Designing a minibinder for uroporphyrin-III C-methyltransferase

A tryptophan sits between an isoleucine and a proline in an arginine-bearing loop of our target, uroporphyrin-III C-methyltransferase. A 74-residue minibinder lies against this loop and the neighboring helices. All structures here are models, and the effects on binding are computed estimates that no experiment has tested.

Target sequence: MEYVQIKRVYEPPQKADGCRVLVDRIWPRGLSKHDARIDLWMKDIAPSTELRKWFNHDPARWKTFQERYRAELRQLSEKLNELRARAQKERITLVYGAKDTEHNQALVLQNVLMGRKSAH

Starting binder: GGLTEAEWDKFYFEAEFEIDAYEEKRAEAKARGEELDQEAEVRRMAEKIAKKMGLSPEKKEVIKAELRELVELL

In silico complex, binder last:
């Protein structure tokens, strides 16, 4: 089983999710804090405002988005180390709101945390 | 009477940037020993987003209520 998984926030929470970490800058539409079961809202690990505005959910920009977000994450070592330390104790589930399950920041963050290279 | 799904998607995209700016403004005010007028800021954000999206006054009130909730969750 993966120590770090990703899951769209609208999928039902499960006990096996472990620590549920929201990695969006804005709260998910239509979910109360009670229903979302978020254990940690880590807004500051999300892509920068400029990067999100540029990406605009455009799959054609996905390769460059991954490269730029990885560069941003190199400057957030304390946040990454916090998540890695938690992953040693329990599973981490990165939750996100984006509809595109193949081109989002949670996937990039999962790969960085697990030491994987970018996917195309 | 509410927004379409496409309108909600565009609203949340725009709101993300306005909420980021609001948080920075609030932190700066707090550092000066001041507090922002939260409702005034919510109205300003709603007006800006509604104008950009071309929303009717009725739909502007819908997004204003949503922005108020989002700000309260911060």
């Amino acid at each position: 089983m993966e120590y770090v998984q990703i899951k769209r926030v609208y999928e039902p929470p499960q006990k096996a999710d472990g620590c549920r970490v929201l990695v969006d800058r804005i709260w998910p539409r239509g979910l109360s804090k009670h229903d979302a079961r978020i254990d940690l809202w880590m807004k500051d690990i999300a892509p920068s405002t400029e990067l999100r505005k540029w990406f605009n959910h455009d799959p054609a920009r996905w390769k460059t988005f991954q490269e730029r977000y990885r560069a941003e994450l190199r400057q957030l070592s304390e946040k990454l180390n916090e998540l890695r330390a938690r992953a040693q104790k329990e599973r981490i589930t990165l939750v996100y709101g984006a509809k595109d399950t193949e081109h989002n920041q949670a996937l990039v963050l999962q790969n960085v945390l697990m030491g994987r290279k970018s996917a195309h | 009477g509410g927004l379409t799904e496409a309108e909600w998607d565009k609203f949340y995209f725009e709101a993300e940037f306005e909420i980021d700016a609001y948080e920075e403004k609030r932190a700066e005010a707090k550092a000066r020993g001041e507090e922002l007028d939260q409702e005034a800021e919510v109205r300003r954000m709603a007006e800006k987003i509604a104008k950009k999206m071309g929303l009717s006054p009725e739909k502007k009130e819908v997004i204003k209520a949503e922005l108020r909730e989002l700000v309260e969750l911060l």

The binder's first helix runs past target residues including Arg29, Thr49, Arg52 and Lys53, while its third helix meets target Ile26, Trp27 and Lys33. Each round mutates the parent sequence, meaning the best design so far, and is judged against it.

1. Binder Asp9, in the first helix, forms a salt bridge with target Lys99. Does D9F make the binder bind better in the model? Result: No, predicted binding is far worse. The variant cannot be placed on the target with confidence, so we have no new contacts to read. Trading a charge partner for a bulky hydrophobic ring is a possible cause.

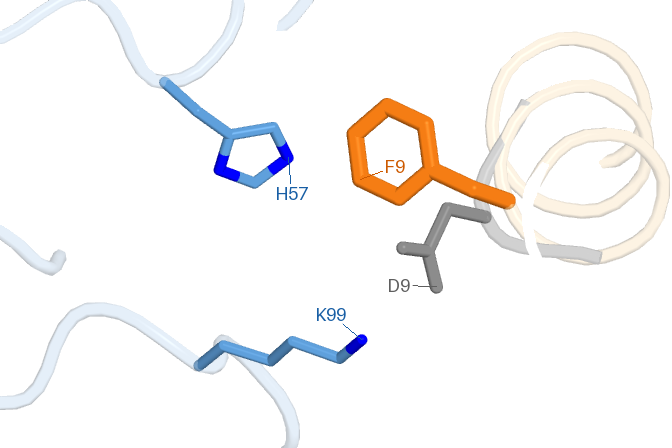
D9F is shown with target His57 and Lys99, with the old side chain in gray, the new one in orange and target residues in blue. Here and below, any dashes link polar atoms that lie close in one sampled model; the text follows the consensus of the predictions, so the two can differ.

2. Binder Trp8, also in the first helix, rests against target Arg29. Does W8Q leave the predicted affinity intact? Result: No, it drops. The glutamine hydrogen-bonds to Arg29, so the partner is still within reach. A broad aromatic face suits the flat, charged end of arginine, and a hydrogen bond that competes with water is probably a poor substitute.

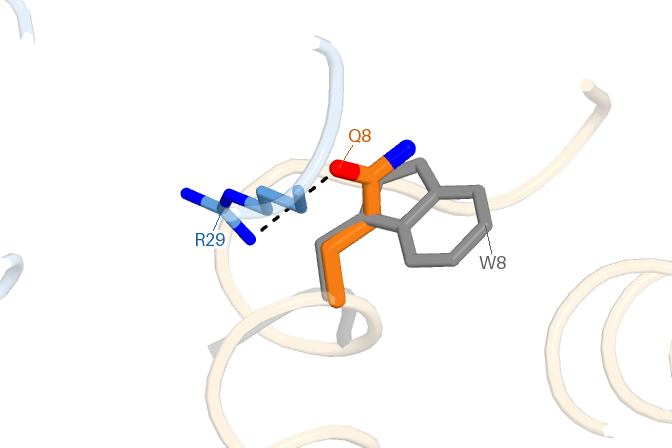
W8Q is shown beside target Arg29.

3. In the third helix, binder Leu70 nestles against target Ile26 and Trp27. Is the L70M variant predicted to bind more strongly? Result: No, it is expected to bind more weakly. Methionine keeps the contact with Ile26 but loses Trp27. Both side chains are hydrophobic, which suggests that shape matters here, with branched leucine spanning the patch better.

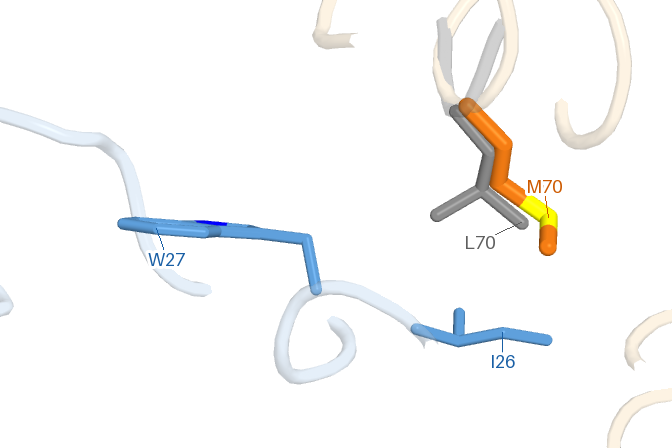
L70M is shown with target Ile26 and Trp27.

4. Binder Glu16, in the first helix, lies along target Arg52 and forms a salt bridge with it. Does E16A improve predicted binding? Result: No, the variant binds worse in the model. Alanine only grazes target Ile26 and Arg52. In this parent sequence, it apparently gains too little to repay the lost charge pairing and packing.

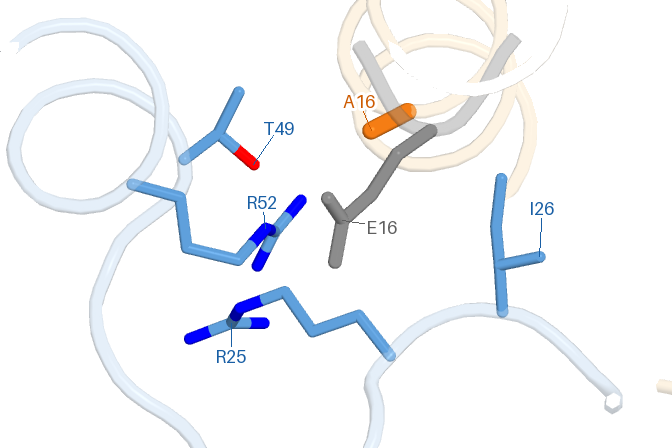
E16A is shown among target Arg25, Ile26, Thr49 and Arg52.

5. Return to binder Asp9 and its salt bridge with target Lys99. Does D9Y preserve the computed affinity? Result: No, it falls. Tyrosine settles against target His57, and the salt bridge is gone. Taken with D9F, this suggests that a small acidic residue suits the position better than an aromatic one, even when the ring finds a partner.

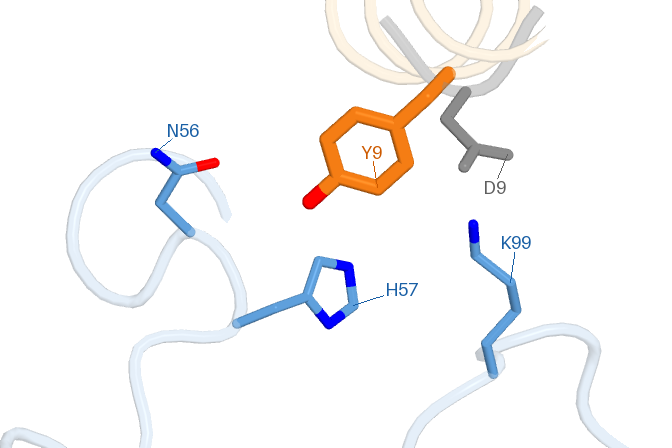
D9Y is shown with target Asn56, His57 and Lys99.

6. Binder Phe17, in the first helix, leans on Thr49 and Lys53 in a helical part of the target. Is the F17Y variant predicted to bind more strongly? Result: No, it appears comparable, and the parent sequence stays. Tyrosine touches the same residues, so its added hydroxyl seems to contribute little.

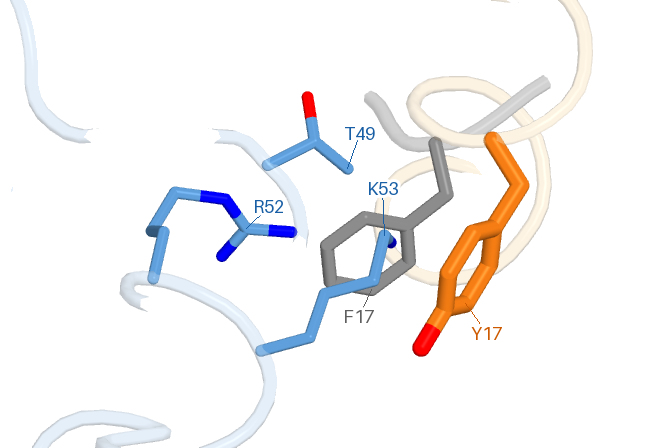
F17Y is shown with target Thr49, Arg52 and Lys53.

7. Now F17Q replaces that same ring, which contacts target Thr49 and Lys53, with a polar amide. Does this make the binder bind better? Result: No, predicted binding stays about the same, and Phe17 is retained. Glutamine hydrogen-bonds to Lys53. Hydrogen bonds also appear between the backbone of binder Phe13 and target Arg52, and between binder Glu16 and target Thr49. These polar gains may offset the lost packing.

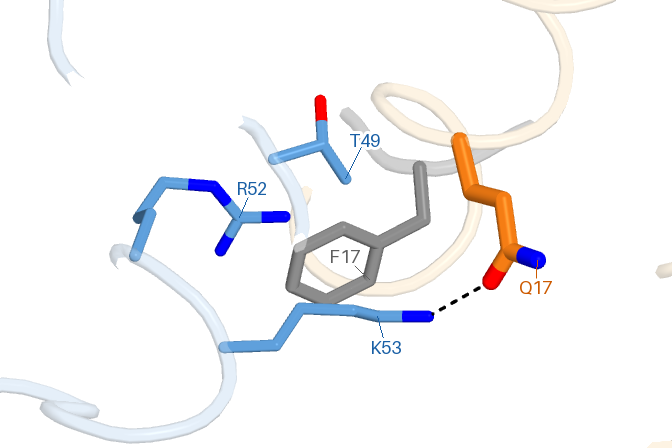
F17Q is shown with target Thr49, Arg52 and Lys53.

8. Binder Glu69, in the third helix, makes no lasting contact with the target. Does E69R leave the affinity unchanged? Result: No, predicted affinity actually increases, and E69R enters the parent sequence. Arginine hydrogen-bonds to the backbone of target Pro28 and Leu31. It can donate hydrogen bonds to backbone carbonyls, as a charged glutamate cannot, and this probably helps fasten the third helix to the target loop.

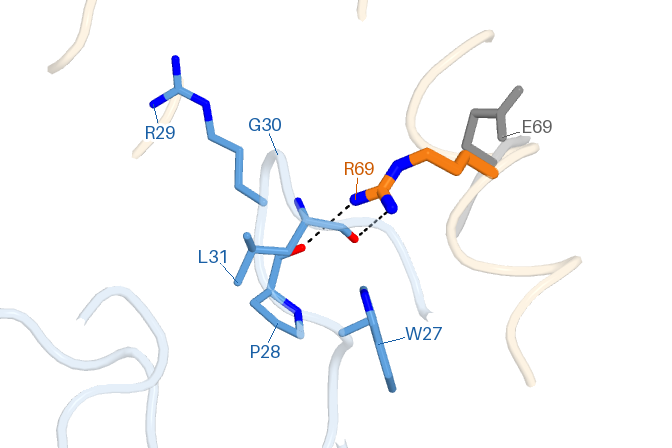
E69R is shown beside the target loop from Trp27 to Leu31.

9. In the new parent sequence, binder Phe17 still rests on target Thr49 and Lys53. Is the F17M variant expected to bind more strongly? Result: No, it appears comparable in the model and is not kept. Methionine covers the same residues. With tyrosine and glutamine also making little difference, this position seems able to meet its partners in several ways.

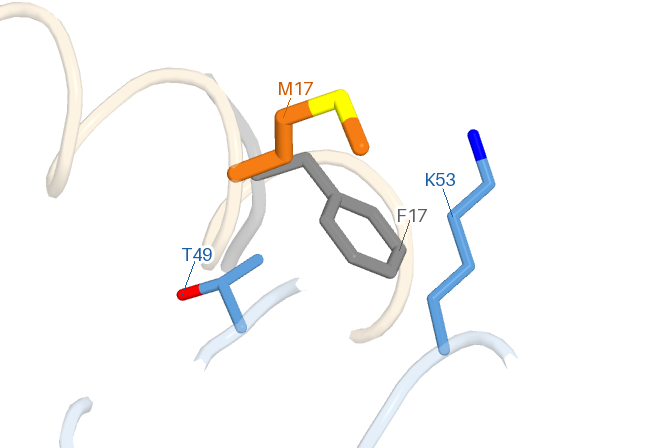
F17M is shown with target Thr49 and Lys53.

10. One helical turn away, binder Phe13 lies against target Lys53 and Asn56. Does F13M make the binder bind better? Result: Yes, predicted binding goes up, and F13M joins E69R in the parent sequence. Methionine contacts target Arg52 and Lys53. Nearby, binder Glu16 gains packing and a hydrogen bond with target Thr49, and binder Phe17 reaches target Glu50. The slimmer, flexible side chain may let this stretch of the first helix sit more snugly.

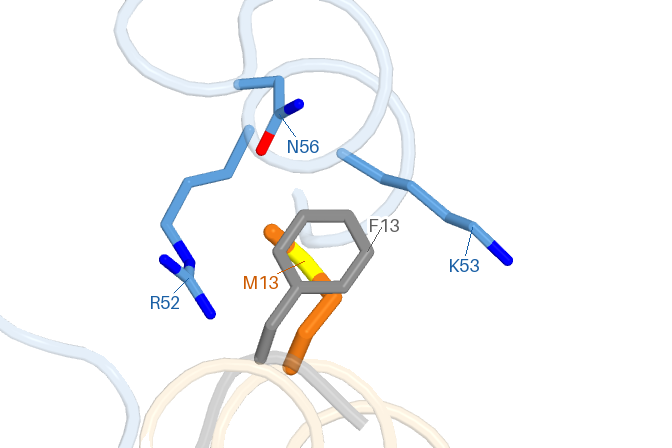
F13M is shown with target Arg52, Lys53 and Asn56.

11. Binder Arg69 hydrogen-bonds to the backbone of target Pro28 and Leu31. With Met13 in place, does the reversal R69E leave the affinity intact? Result: No, predicted affinity drops. Glutamate again finds no stable partner, which supports the idea that the arginine's backbone bonds remain useful alongside Met13.

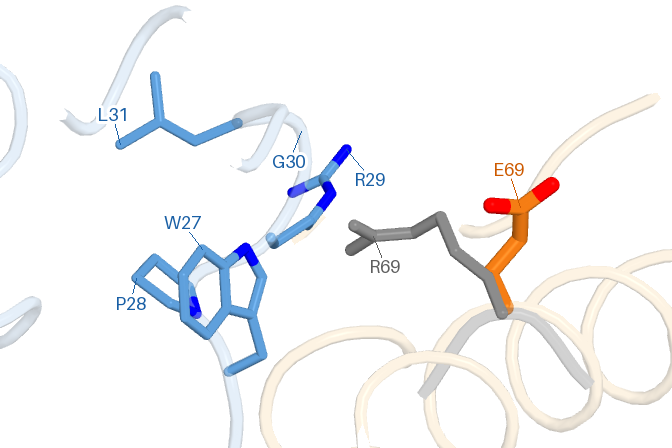
R69E is shown beside target Trp27, Pro28, Arg29, Gly30 and Leu31.

12. R69D puts a shorter acid in place of the same arginine, the partner of target Pro28 and Leu31. Is this variant predicted to bind more strongly? Result: No, it is expected to bind more weakly, and Arg69 stays. Aspartate makes no persistent target contact either. Acids of both lengths lack the reach and donor groups of arginine, which likely explains their shared outcome.

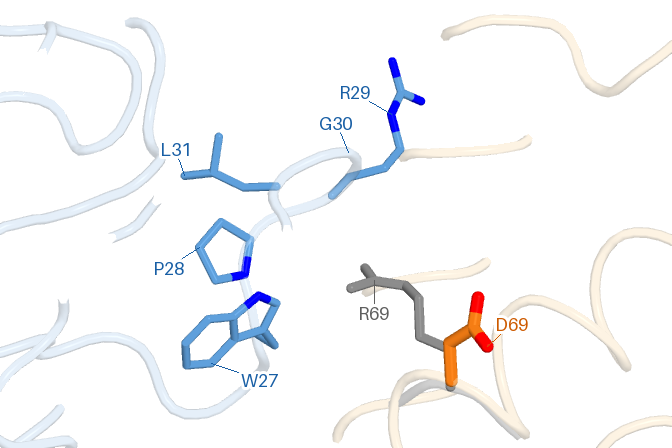
R69D is shown beside the target loop from Trp27 to Leu31.

13. Binder Leu74, in the loop at the end of the chain, only brushes target Trp41 and Lys43. Does L74D improve binding in the model? Result: No, predicted binding is far worse. Aspartate gains a salt bridge with Lys43, while binder Glu16 loses its hydrogen bond to target Thr49. These changes do not readily explain so large a drop, although drawing a charge out of water near Trp41 could be costly.

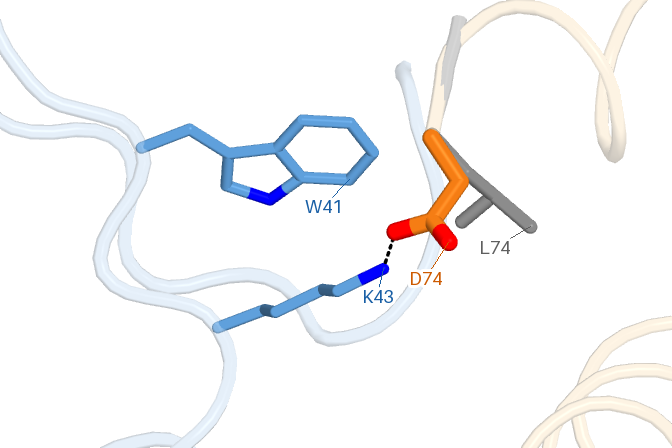
L74D is shown with target Trp41 and Lys43.

14. Binder Glu16 now lies against target Arg25, Thr49 and Arg52, with a hydrogen bond to Thr49 and a salt bridge to Arg52. Does E16A leave the affinity of this parent sequence unchanged? Result: No, predicted affinity actually increases, and the mutation is carried forward. Alanine now packs against target Ile26, which it only grazed in round 4. Perhaps the helix sits differently, so that a methyl group fits better than a confined charge. Both E69R and F13M have arrived since that round, so we cannot credit the reversal to either alone.

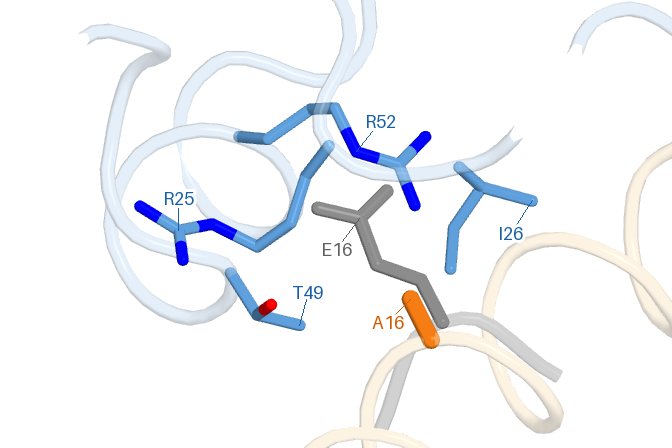
E16A is shown among target Arg25, Ile26, Thr49 and Arg52.

15. Binder Ile19, in the first helix, also presses against target Ile26. Is the I19K variant predicted to bind more strongly? Result: No, it is expected to bind far more weakly. No reliable bound arrangement emerges, so the lysine's contacts are unknown. A plausible reason is that it brings a positive charge into a hydrophobic contact, on a target surface already rich in positive residues.

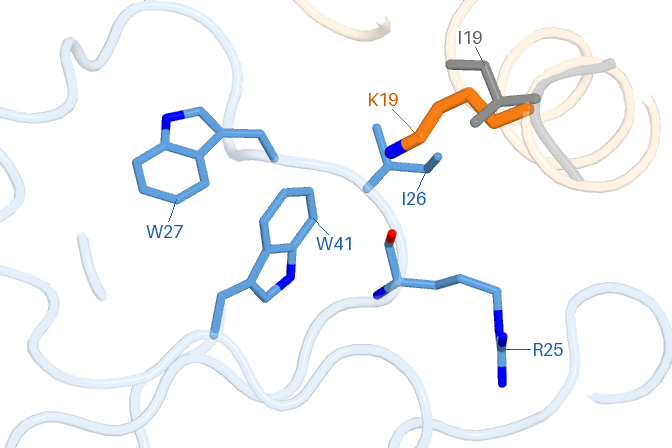
I19K, laid onto the pose of the parent sequence, is shown with target Arg25, Ile26, Trp27 and Trp41.

16. Binder Leu73, in the third helix, lies against target Trp27 and Lys33. Does L73G leave the affinity intact? Result: No, predicted affinity drops steeply. Glycine offers a backbone hydrogen bond to Lys33, but the packing disappears, and binder Arg69 loses its bond to the backbone of target Leu31. Removing the side chain probably uncovers Trp27, and glycine may also loosen the end of the helix.

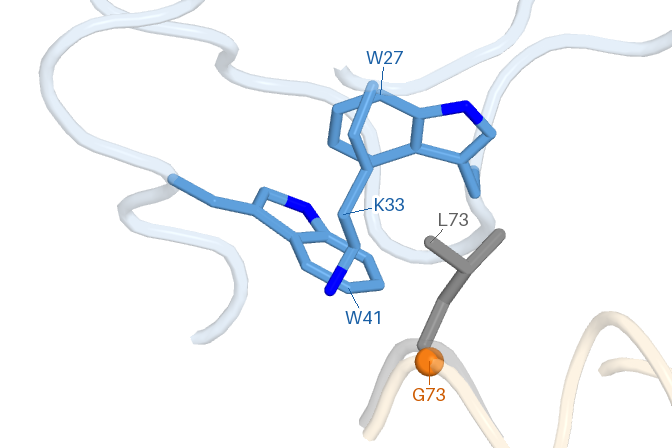
L73G is shown with target Trp27, Lys33 and Trp41.

The best design overall is the one from round 14. It carries F13M, E16A and E69R and is predicted to bind far better than the starting binder, with a confidently modeled interface.

Final binder: GGLTEAEWDKFYMEAAFEIDAYEEKRAEAKARGEELDQEAEVRRMAEKIAKKMGLSPEKKEVIKAELRRLVELL

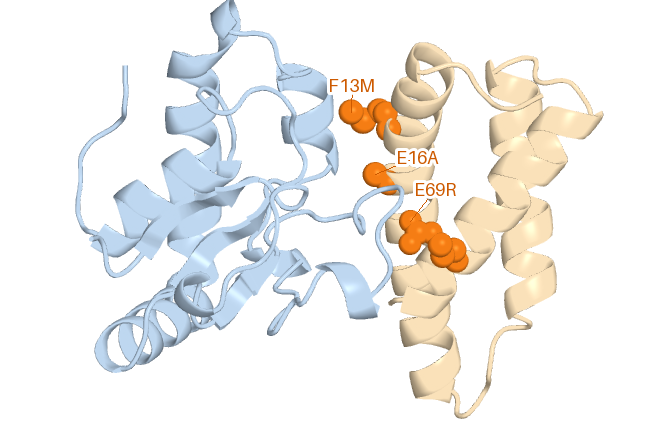
The final complex is shown with the target in pale blue, the binder in pale orange and the side chains that differ from the start as orange spheres.

So what does this target want from a binder? The predictions favor hydrophobic cover for target Ile26 and Trp27, supplied by binder Tyr12, Ala16, Ile19, Leu70 and Leu73. Around that patch, they favor an aromatic face at binder position 8 against target Arg29, an arginine at 69 to bond with the loop backbone, and a flexible methionine at 13 against target Arg52 and Lys53. Alanine at 16 is favored with Met13 and Arg69 present, but disfavored in the starting binder. Position 17 accepts phenylalanine, tyrosine, methionine or glutamine about equally.

Acidic binder residues complete the modeled interface: Glu5 pairs with target Arg29, Glu23 pairs with target Lys43, and Asp20 hydrogen-bonds to target Thr49. Like Tyr12, these are never mutated, so their importance is uncertain. Binder Asp9 is preferred over the aromatic replacements tried, although its salt bridge is not among the final contacts.

The predictions argue against a lysine at binder position 19, an acid at 69 or 74, and replacements for Leu70 or Leu73 that give up contact with target Trp27. Although the site is rich in positive charge, a new salt bridge does not ensure better predicted binding, and each mutation needs to be judged in the sequence that will carry it.